# Tuning a nanobody against a DMP19 family protein

The target is a DMP19 family protein from Methylomicrobium lacus. Its binding site spans helices and loops, mixing acidic side chains with hydrophobic patches.

Target sequence: MADLIDTTVDKLIRRGFDPMRSPFAHKVAVMLVTAQGIIDNGGFEYLFGNPFHQETRLEDFIAVYEAVGAAKSAEAFQVALTRWREGLSDFESLDAVLWANSEANYKKLDEYIVNHESEYV

Starting nanobody: EVQLVESGGGLVRAGGSLRLSCAASLRSPSLIILRMGWFRQDPGKEREFVAAIRSSRGSTSYPDSVKGRFTISKDNARNAVYLQMNNLKPEDTAVYYCAVLVLDGGPFALYDYWGQGTQVTVSS

Computed backbone of the complex, before any changes:
């Protein structure tokens, strides 16, 4: 029944996930699923328009993609964040990178969770 | 907010087939569907798990009672899930509920949403 990623994220959220104070491994699971899910739904425009809590550091999203080895996605995210901070809103080519790599990124997250099992007890 | 639209139930003879559909409408870009699935329940009994699929990765799960007869599939573009039910038996008679587990990425919160249910009746 249980998908490892879904089970892990559910547990971390119910325990009180905090994007500023939670352990980095917890950020990897929760924040990657959050960003990938939002981007899958409507691209970087949706992500940057999301009313995240003011304490959420957008750079952490990049860090979590880097942590699982999703280099192409992390690079696209960095370019998108830079564009957004400059007031630009052309994300289509960057969205395409995240969309094309969505399944691979979830697979990499699954592998990360398995390899860091003690962080998720 | 999430709205669920279920369809496909009905009356069928034993050995027949039905296909259930469930589509989710998301009202905010911060809502992420983690999993969609089906449960069933007869009046006065506990709700029974039937099938689930992870929206992004597509992994599926089934209990032994339906394995090999029921197949869950998804359409991510429509946020929809389908349950193909083959070789139906009278004991499959129940109200079938679509269930969706949603993460709200804004406050990092989890929500369970349930459909209204659709009746499946299998006559011998």
């Amino acid at each position: 029944m249980a998908d490892l990623i879904d089970t892990t994220v559910d547990k971390l959220i119910r325990r009180g996930f905090d994007p500023m104070r939670s352990p980095f491994a917890h950020k990897v699971a929760v924040m990657l699923v959050t960003a990938q899910g939002i981007i899958d739904n409507g691209g970087f425009e949706y992500l940057f328009g999301n009313p995240f809590h003011q304490e959420t550091r957008l750079e952490d999203f990049i860090a979590v993609y880097e942590a699982v080895g999703a280099a192409k996605s992390a690079e696209a995210f960095q370019v998108a964040l830079t564009r957004w901070r400059e007031g630009l809103s052309d994300f289509e080519s960057l969205d395409a990178v995240l969309w094309a790599n969505s399944e691979a990124n979830y697979k990499k997250l699954d592998e990360y969770i398995v390899n860091h099992e003690s962080e998720y007890v | 907010e999430v709205q669920l639209v279920e369809s496909g139930g009905g009356l069928v003879r034993a050995g027949g087939s039905l296909r259930l559909s469930c589509a989710a409408s998301l009202r905010s870009p911060s809502l992420i569907i983690l999993r969609m699935g089906w449960f069933r329940q007869d009046p006065g009994k506990e709700r029974e798990f039937v099938a689930a699929i992870r929206s992004s990765r597509g992994s599926t799960s089934y209990p032994d009672s339906v394995k090999g007869r029921f197949t869950i599939s998804k359409d991510n573009a429509r946020n929809a899930v389908y349950l193909q039910m083959n070789n139906l038996k009278p004991e499959d008679t129940a109200v079938y509920y679509c269930a969706v587990l949603v993460l709200d990425g804004g406050p990092f919160a989890l929500y369970d949403y349930w459909g209204q249910g659709t009746q499946v009746t299998v006559s011998s």

All structures and binding outcomes here are computed, with no experiment behind them. Each variant is compared with the template, the best design so far. Numbering is sequential along each chain, and residues belong to the binder unless marked as the target's. CDR1, CDR2 and CDR3 are the nanobody's binding loops.

## Valine in place of Ile32, arginine of Ser56, serine of Gly106 and glutamate of Tyr111

Problem: This variant and the starting design bind about equally. True or false?

Solution: False; predicted binding is worse. In the template, Ile32 rests on target Thr34, Gly37 and Ile38, and Ser56 hydrogen-bonds to target Tyr106, while Gly106 and Tyr111 make little or no contact. The variant cannot be placed reliably, and no single mutation can be blamed.

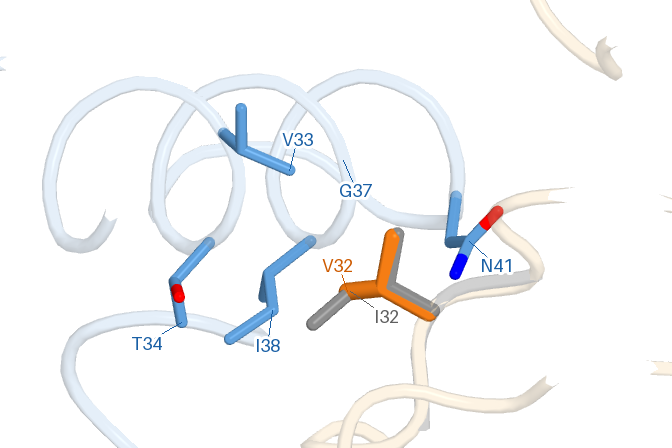
Valine (orange) in place of Ile32 (gray), with target residues including Thr34, Gly37 and Ile38 in blue. These views use one predicted model apiece and draw its polar contacts as dashes; the text follows the consensus of the predictions, so the two can differ.

## Histidine in place of Ile32, isoleucine of Gly106 and lysine of Leu110

Problem: Would you expect these mutations to loosen the binder's hold?

Solution: Yes, the predicted hold loosens, and no dependable pose emerges. Leu110 had lain against target Asp10 and Ile13. Making both it and Ile32 polar may cost hydrophobic contact, though the bulk added at 106 could also matter.

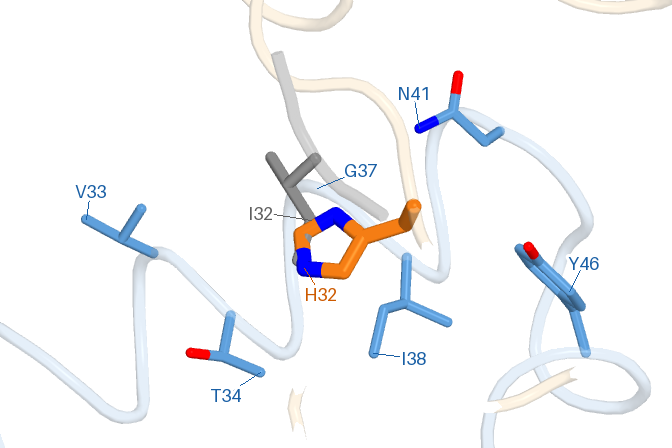
Histidine in place of Ile32, near target Thr34, Ile38 and Tyr46.

## Tyrosine in place of Leu31, serine of Ile32 and glutamine of Ser56

Problem: Is this combination likely to harm binding?

Solution: Yes, it is predicted to be harmful. The template's Leu31 bonds through its backbone to target Asn41, beside the patch Ile32 covers. Serine may be too small and polar for that patch, but the variant's pose is too uncertain to tell.

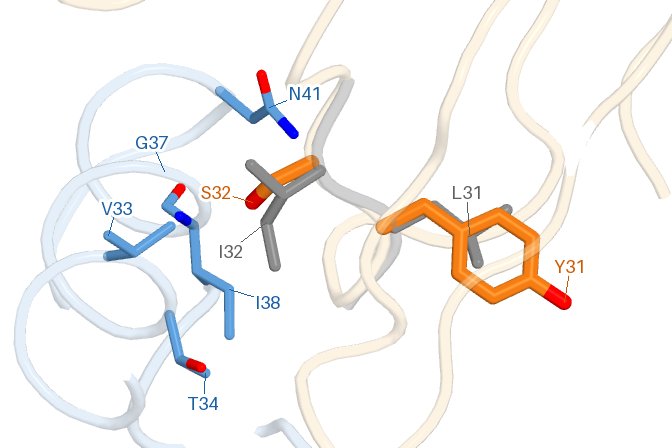
Serine in place of Ile32 and tyrosine in place of Leu31, laid onto the earlier pose near target Ile38 and Asn41.

## Phenylalanine in place of Gly106

Problem: Could you say whether the binder now attaches better?

Solution: No, it is predicted to attach about as before, so the template stays. Gly106 grazes the target loop from Asn50 to His53, whereas phenylalanine meets target Pro19 in a shifted pose. Ile32 trades target Ile38 for Asn41 and Tyr46, and binder Leu34 picks up that isoleucine, so gains and losses may cancel.

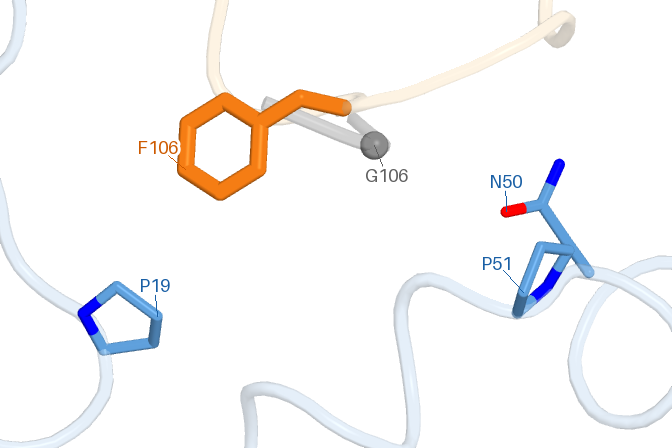
Phenylalanine in place of Gly106, with target Pro19, Asn50 and Pro51.

## Valine in place of Phe108

Problem: This variant and the template bind about equally. True or false?

Solution: False; the variant is predicted to bind worse. In CDR3, Phe108 nestles among target Phe17, Pro19, Val30 and Thr34. Valine yields no reliable pose, probably because it is too short to fill this largely hydrophobic pocket.

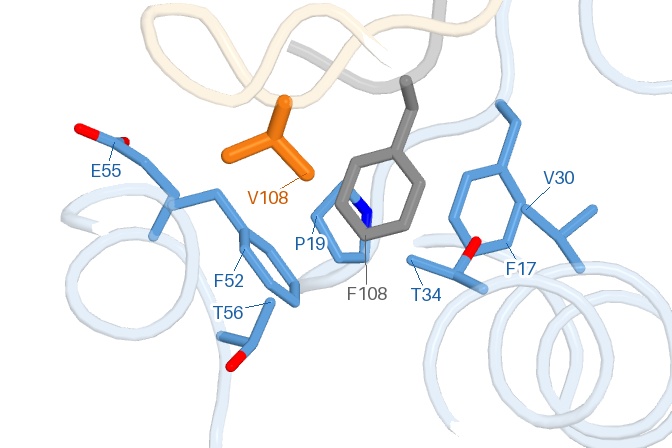
Valine in place of Phe108, with target Phe17, Pro19, Val30 and Thr34.

## Methionine in place of Ser30, valine of Ile32 and valine of Pro107

Problem: Would you expect these mutations to loosen the hold?

Solution: No, the predicted hold tightens greatly, and this becomes the template. Ser30 hydrogen-bonded to target Asn50; the longer, nonpolar methionine lies across target Ile38, Asn50 and Phe52. Val32 keeps target Gly37 and Ile38 but loses Thr34.

Pro107 had no steady partner, whereas valine touches target His53 and makes a backbone hydrogen bond to target Gln54. Removing proline frees a backbone NH, which may permit that bond, but the credit belongs to the mutations as a group.

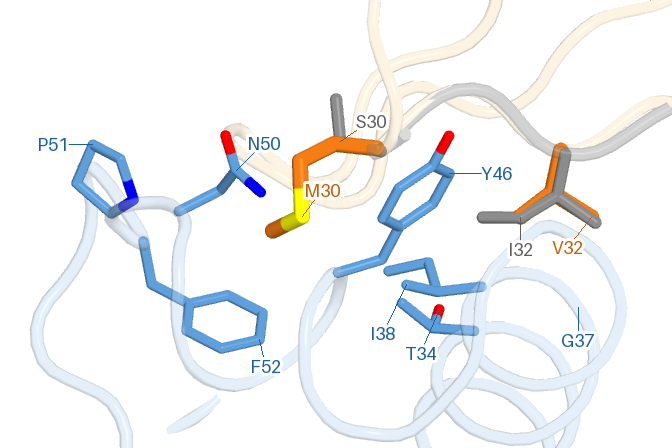
Valine in place of Ile32 and methionine in place of Ser30, with target Ile38, Asn50 and Phe52.

## Asparagine in place of Leu34

Problem: Is this CDR1 mutation likely to be harmful?

Solution: Yes, very harmful in the prediction. Leu34 only brushes target Asp6, Val9 and Val33. Asparagine settles against that aspartate, while Val107 loses its bond to target Gln54. A polar amide may suit this partly hydrophobic spot poorly, though the contacts hardly explain so large a drop.

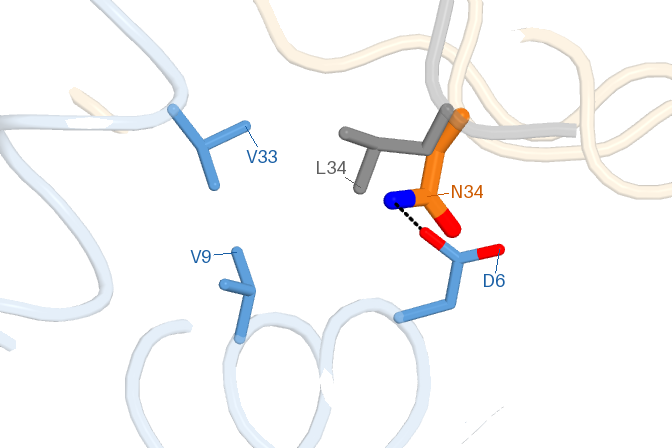
Asparagine in place of Leu34, with target Asp6, Val9 and Val33.

## Serine in place of Gly106

Problem: Does the binder attach better after this mutation?

Solution: No, it is predicted to attach far less well. Both residues bond backbone to backbone with target His53, but in CDR2, Arg57 loses its salt bridge to target Asp110 and Ser56 its bond to target Asp3. This pose may rely on glycine's flexibility, although the starting design tolerated phenylalanine by shifting.

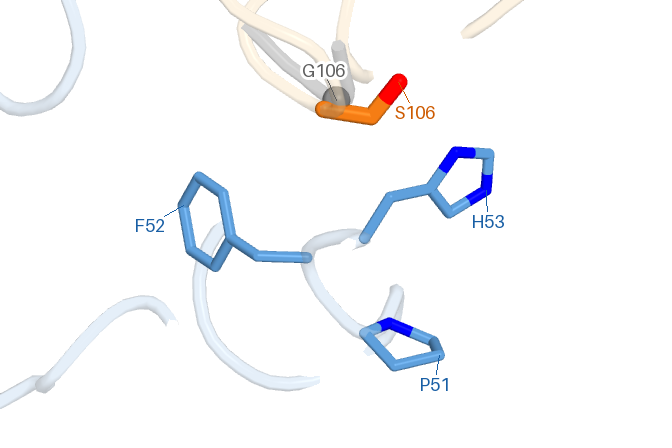
Serine in place of Gly106, beside target Pro51, Phe52 and His53.

## Lysine in place of Met30

Problem: This variant and the template bind about equally. True or false?

Solution: False; predicted binding is far worse. Lysine gives up methionine's contacts with target Ile38 and Phe52 and only skims target Asn50. The pose shifts, and CDR2 loses bonds to target Asp3 and Asp110. Both side chains are long, so charge on a hydrophobic patch is the likely trouble.

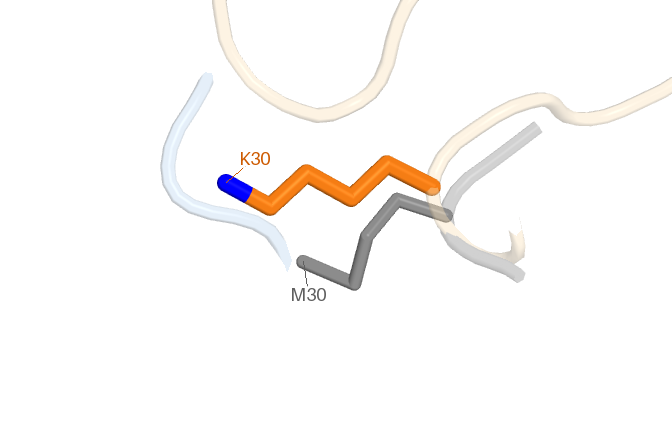
Lysine in place of Met30, with the old binder laid onto the new pose.

## Proline in place of Ser56

Problem: Would you expect this CDR2 mutation to loosen the hold?

Solution: No, the modelled hold tightens, and proline joins the template. It gives up serine's hydrogen bond to target Asp3 but still lies against target Ile5 and Tyr106, which plausibly prefer a nonpolar neighbor. Elsewhere, Arg35 gains a salt bridge to target Asp6, and Arg54 bonds to the backbone of target Asp3.

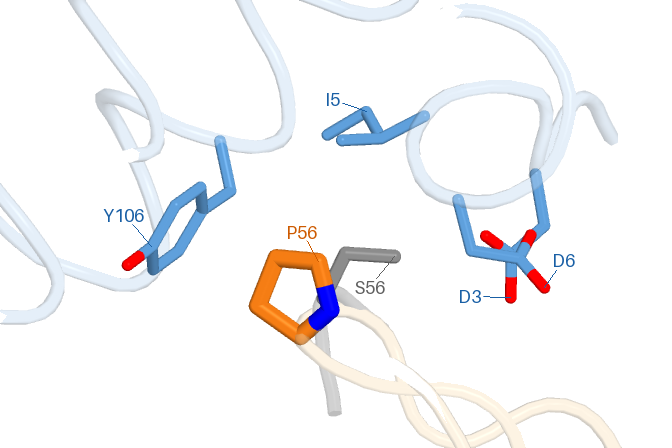
Proline in place of Ser56, with target Asp3, Ile5 and Tyr106.

## Isoleucine in place of Met30, histidine of Arg57 and leucine of Phe108

Problem: Are these mutations likely to harm binding?

Solution: Yes, the predicted harm is large. Ile30 fails to reach target Phe52, His57 lacks arginine's salt bridge to target Asp110, and Leu108 loses target Val30. Each replacement has less reach, and any of them could contribute.

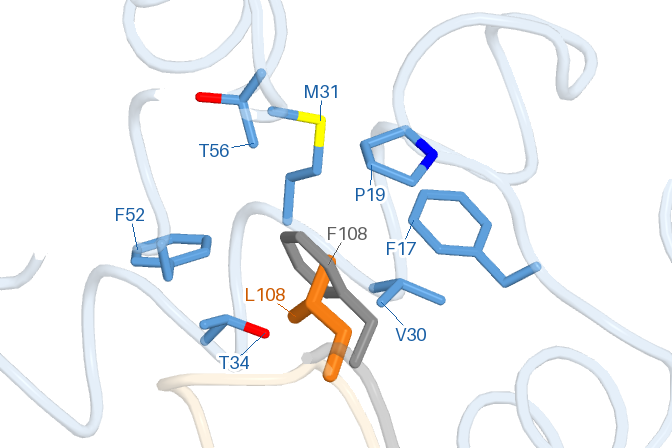
Leucine in place of Phe108, with target Phe17, Pro19, Val30 and Phe52.

## Serine in place of Pro29, serine of Met30 and isoleucine of Val32

Problem: Could you say whether this variant attaches better?

Solution: No, its computed attachment is far weaker. Pro29 had touched target Tyr46 and Asn50, next to the patch under Met30, and neither serine finds a lasting partner. The pose shifts, Ile32 moves onto target Tyr46, and Leu31 loses its bond to target Asn41. CDR1 seems to have lost its hydrophobic anchor.

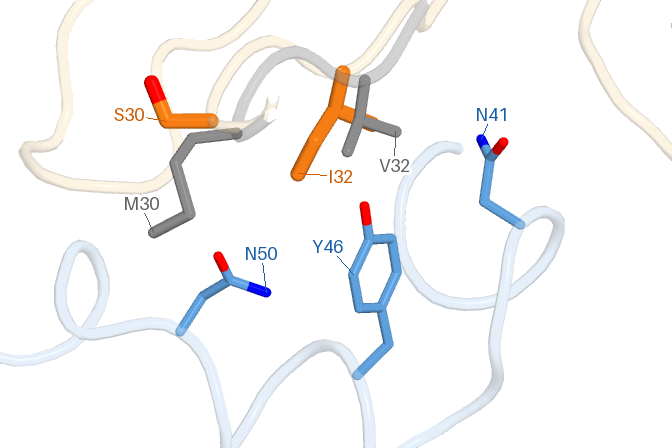
Isoleucine in place of Val32 and serine in place of Met30, with the old binder laid onto the new pose near target Asn41, Tyr46 and Asn50.

## Arginine in place of Ser55, isoleucine of Pro56, glutamine of Arg57 and isoleucine of Leu103

Problem: This variant and the template bind about equally. True or false?

Solution: False; it is predicted to bind better and becomes the template. Ile56 keeps proline's partners and adds target Val33. Gln57 trades the salt bridge for hydrogen bonds to target Asp110 and the backbone of target Leu4 and Ile5. Arg55 has no steady contact, and Ile103 keeps target Ile13 but loses Thr34. Positions 56 and 57 look like the source of the gain, though neither mutation is tested alone.

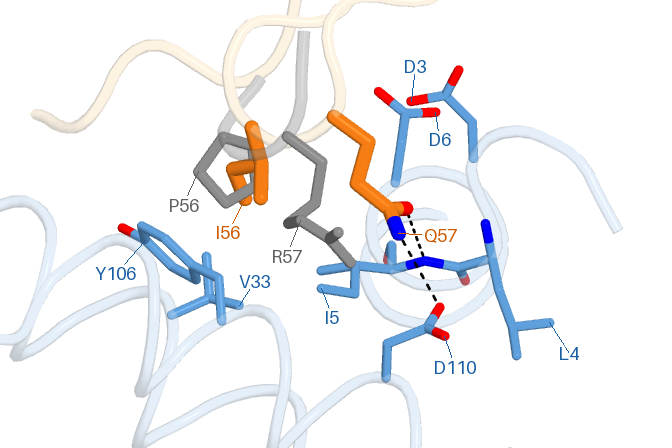
Glutamine in place of Arg57 and isoleucine in place of Pro56, with target Leu4, Ile5, Val33, Tyr106 and Asp110.

## Glutamine in place of Gly105

Problem: Would you expect this CDR3 mutation to loosen the hold?

Solution: Yes, the predicted hold loosens sharply. Glutamine presses on target Thr34, Ile38 and Phe52, which glycine only grazed. However, Val107 loses target His53 and Gln54, and Phe108 loses target Thr34. The added bulk probably pushes the loop off better contacts.

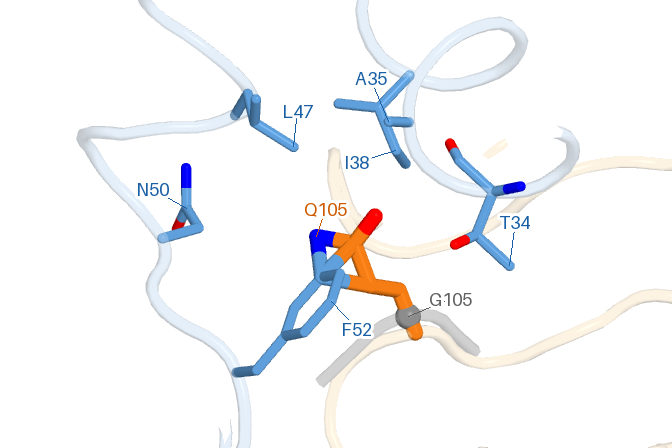
Glutamine in place of Gly105, with target Thr34, Ile38 and Phe52.

## Lysine in place of Arg54

Problem: Is this mutation likely to be harmful?

Solution: No, it is predicted to be neutral, and the template keeps arginine. Both side chains lie against target Asp3 and Asp6, suggesting that either long, positive residue suits this acidic spot.

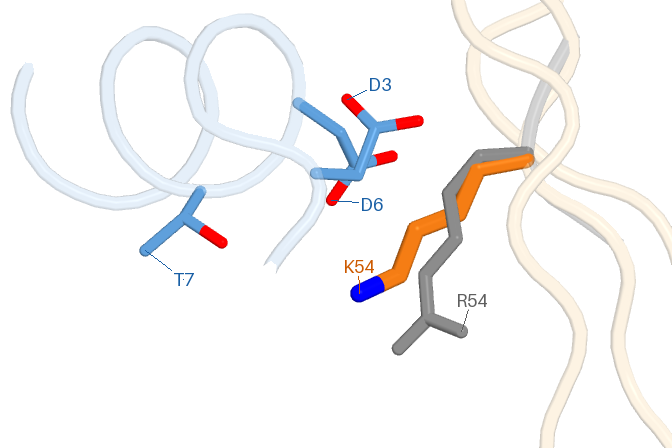
Lysine in place of Arg54, with target Asp3, Asp6 and Thr7.

## Phenylalanine in place of Ile56

Problem: Does the binder attach better with this mutation?

Solution: No, it is predicted to attach less well. The ring meets the same target residues, Ile5, Val33 and Tyr106, but Gln57 loses its bond to target Leu4, and Val32 leaves target Thr34. Phenylalanine may be too large for the space.

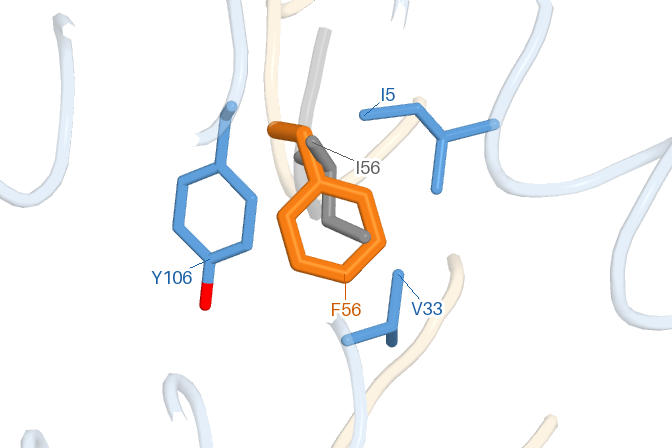
Phenylalanine in place of Ile56, with target Ile5, Val33 and Tyr106.

## Phenylalanine in place of Pro29, leucine of Arg54, arginine of Ser59 and tyrosine of Gly105

Problem: This variant and the template bind about equally. True or false?

Solution: False; predicted binding is far worse, with no trustworthy pose. Arg54 and Ser59 had given target Asp3 polar partners, while Pro29 and Gly105 were compact residues near the target surface. Lost polar pairing and crowding are both plausible causes.

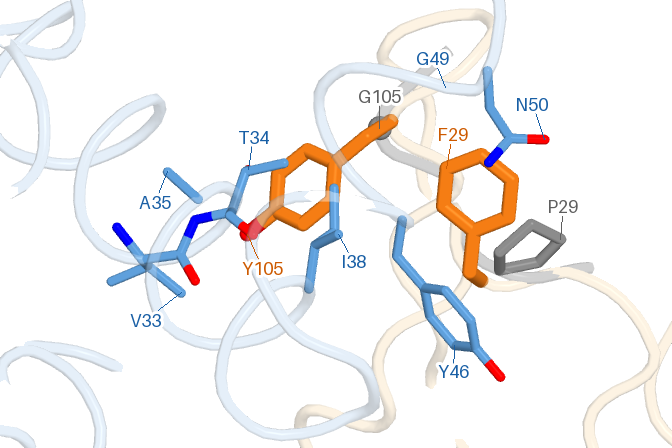
Tyrosine in place of Gly105 and phenylalanine in place of Pro29, laid onto the earlier pose near target Thr34, Ile38, Tyr46 and Asn50.

## Phenylalanine in place of Leu110

Problem: Would you expect this mutation to loosen the hold?

Solution: Yes, the modelled hold loosens greatly. Like leucine, phenylalanine touches target Asp10, Ile13 and Arg14. Yet Pro29, Met30 and Val107 lose contact with target Asn50, Phe52 and His53, respectively. The larger ring may ease the binder away from that loop.

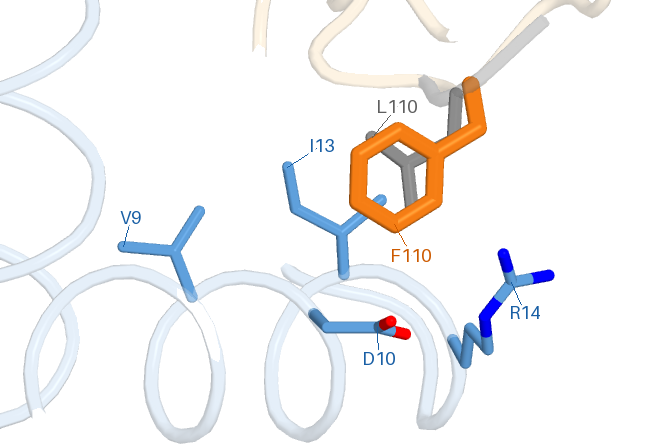
Phenylalanine in place of Leu110, with target Asp10, Ile13 and Arg14.

## What this target wants from a binder

The best design carries Met30, Val32, Arg55, Ile56, Gln57, Ile103 and Val107, and is predicted to bind far better than the start.

Final sequence: EVQLVESGGGLVRAGGSLRLSCAASLRSPMLVILRMGWFRQDPGKEREFVAAIRRIQGSTSYPDSVKGRFTISKDNARNAVYLQMNNLKPEDTAVYYCAVLVIDGGVFALYDYWGQGTQVTVSS

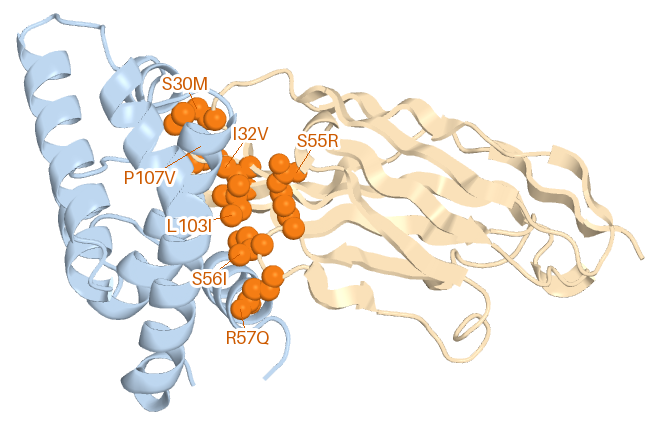
The final complex, with the target pale blue, the binder pale orange and side chains that differ from the start as orange spheres.

The predictions favor hydrophobic side chains sized to their patches: methionine at 30 across target Ile38 and Phe52, phenylalanine at 108 by target Phe17 and Val30, a moderate nonpolar residue at 56 against target Ile5 and Tyr106, and leucine at 110 on target Ile13. Pro29, Val32 and Leu34 complete the nonpolar face of CDR1.

Around the target's aspartates, they favor positive or hydrogen-bonding partners: Arg35, arginine or lysine at 54, Gln57 and Ser59. Backbone bonds from Leu31, Gly106 and Val107 secure target Asn41, His53 and Gln54.

In this pose, the predictions argue for keeping glycine at 105 and 106, and for avoiding lysine at 30, asparagine at 34, smaller residues at 108 and phenylalanine at 56 or 110. A mutation that keeps or adds local contacts can still cost more elsewhere.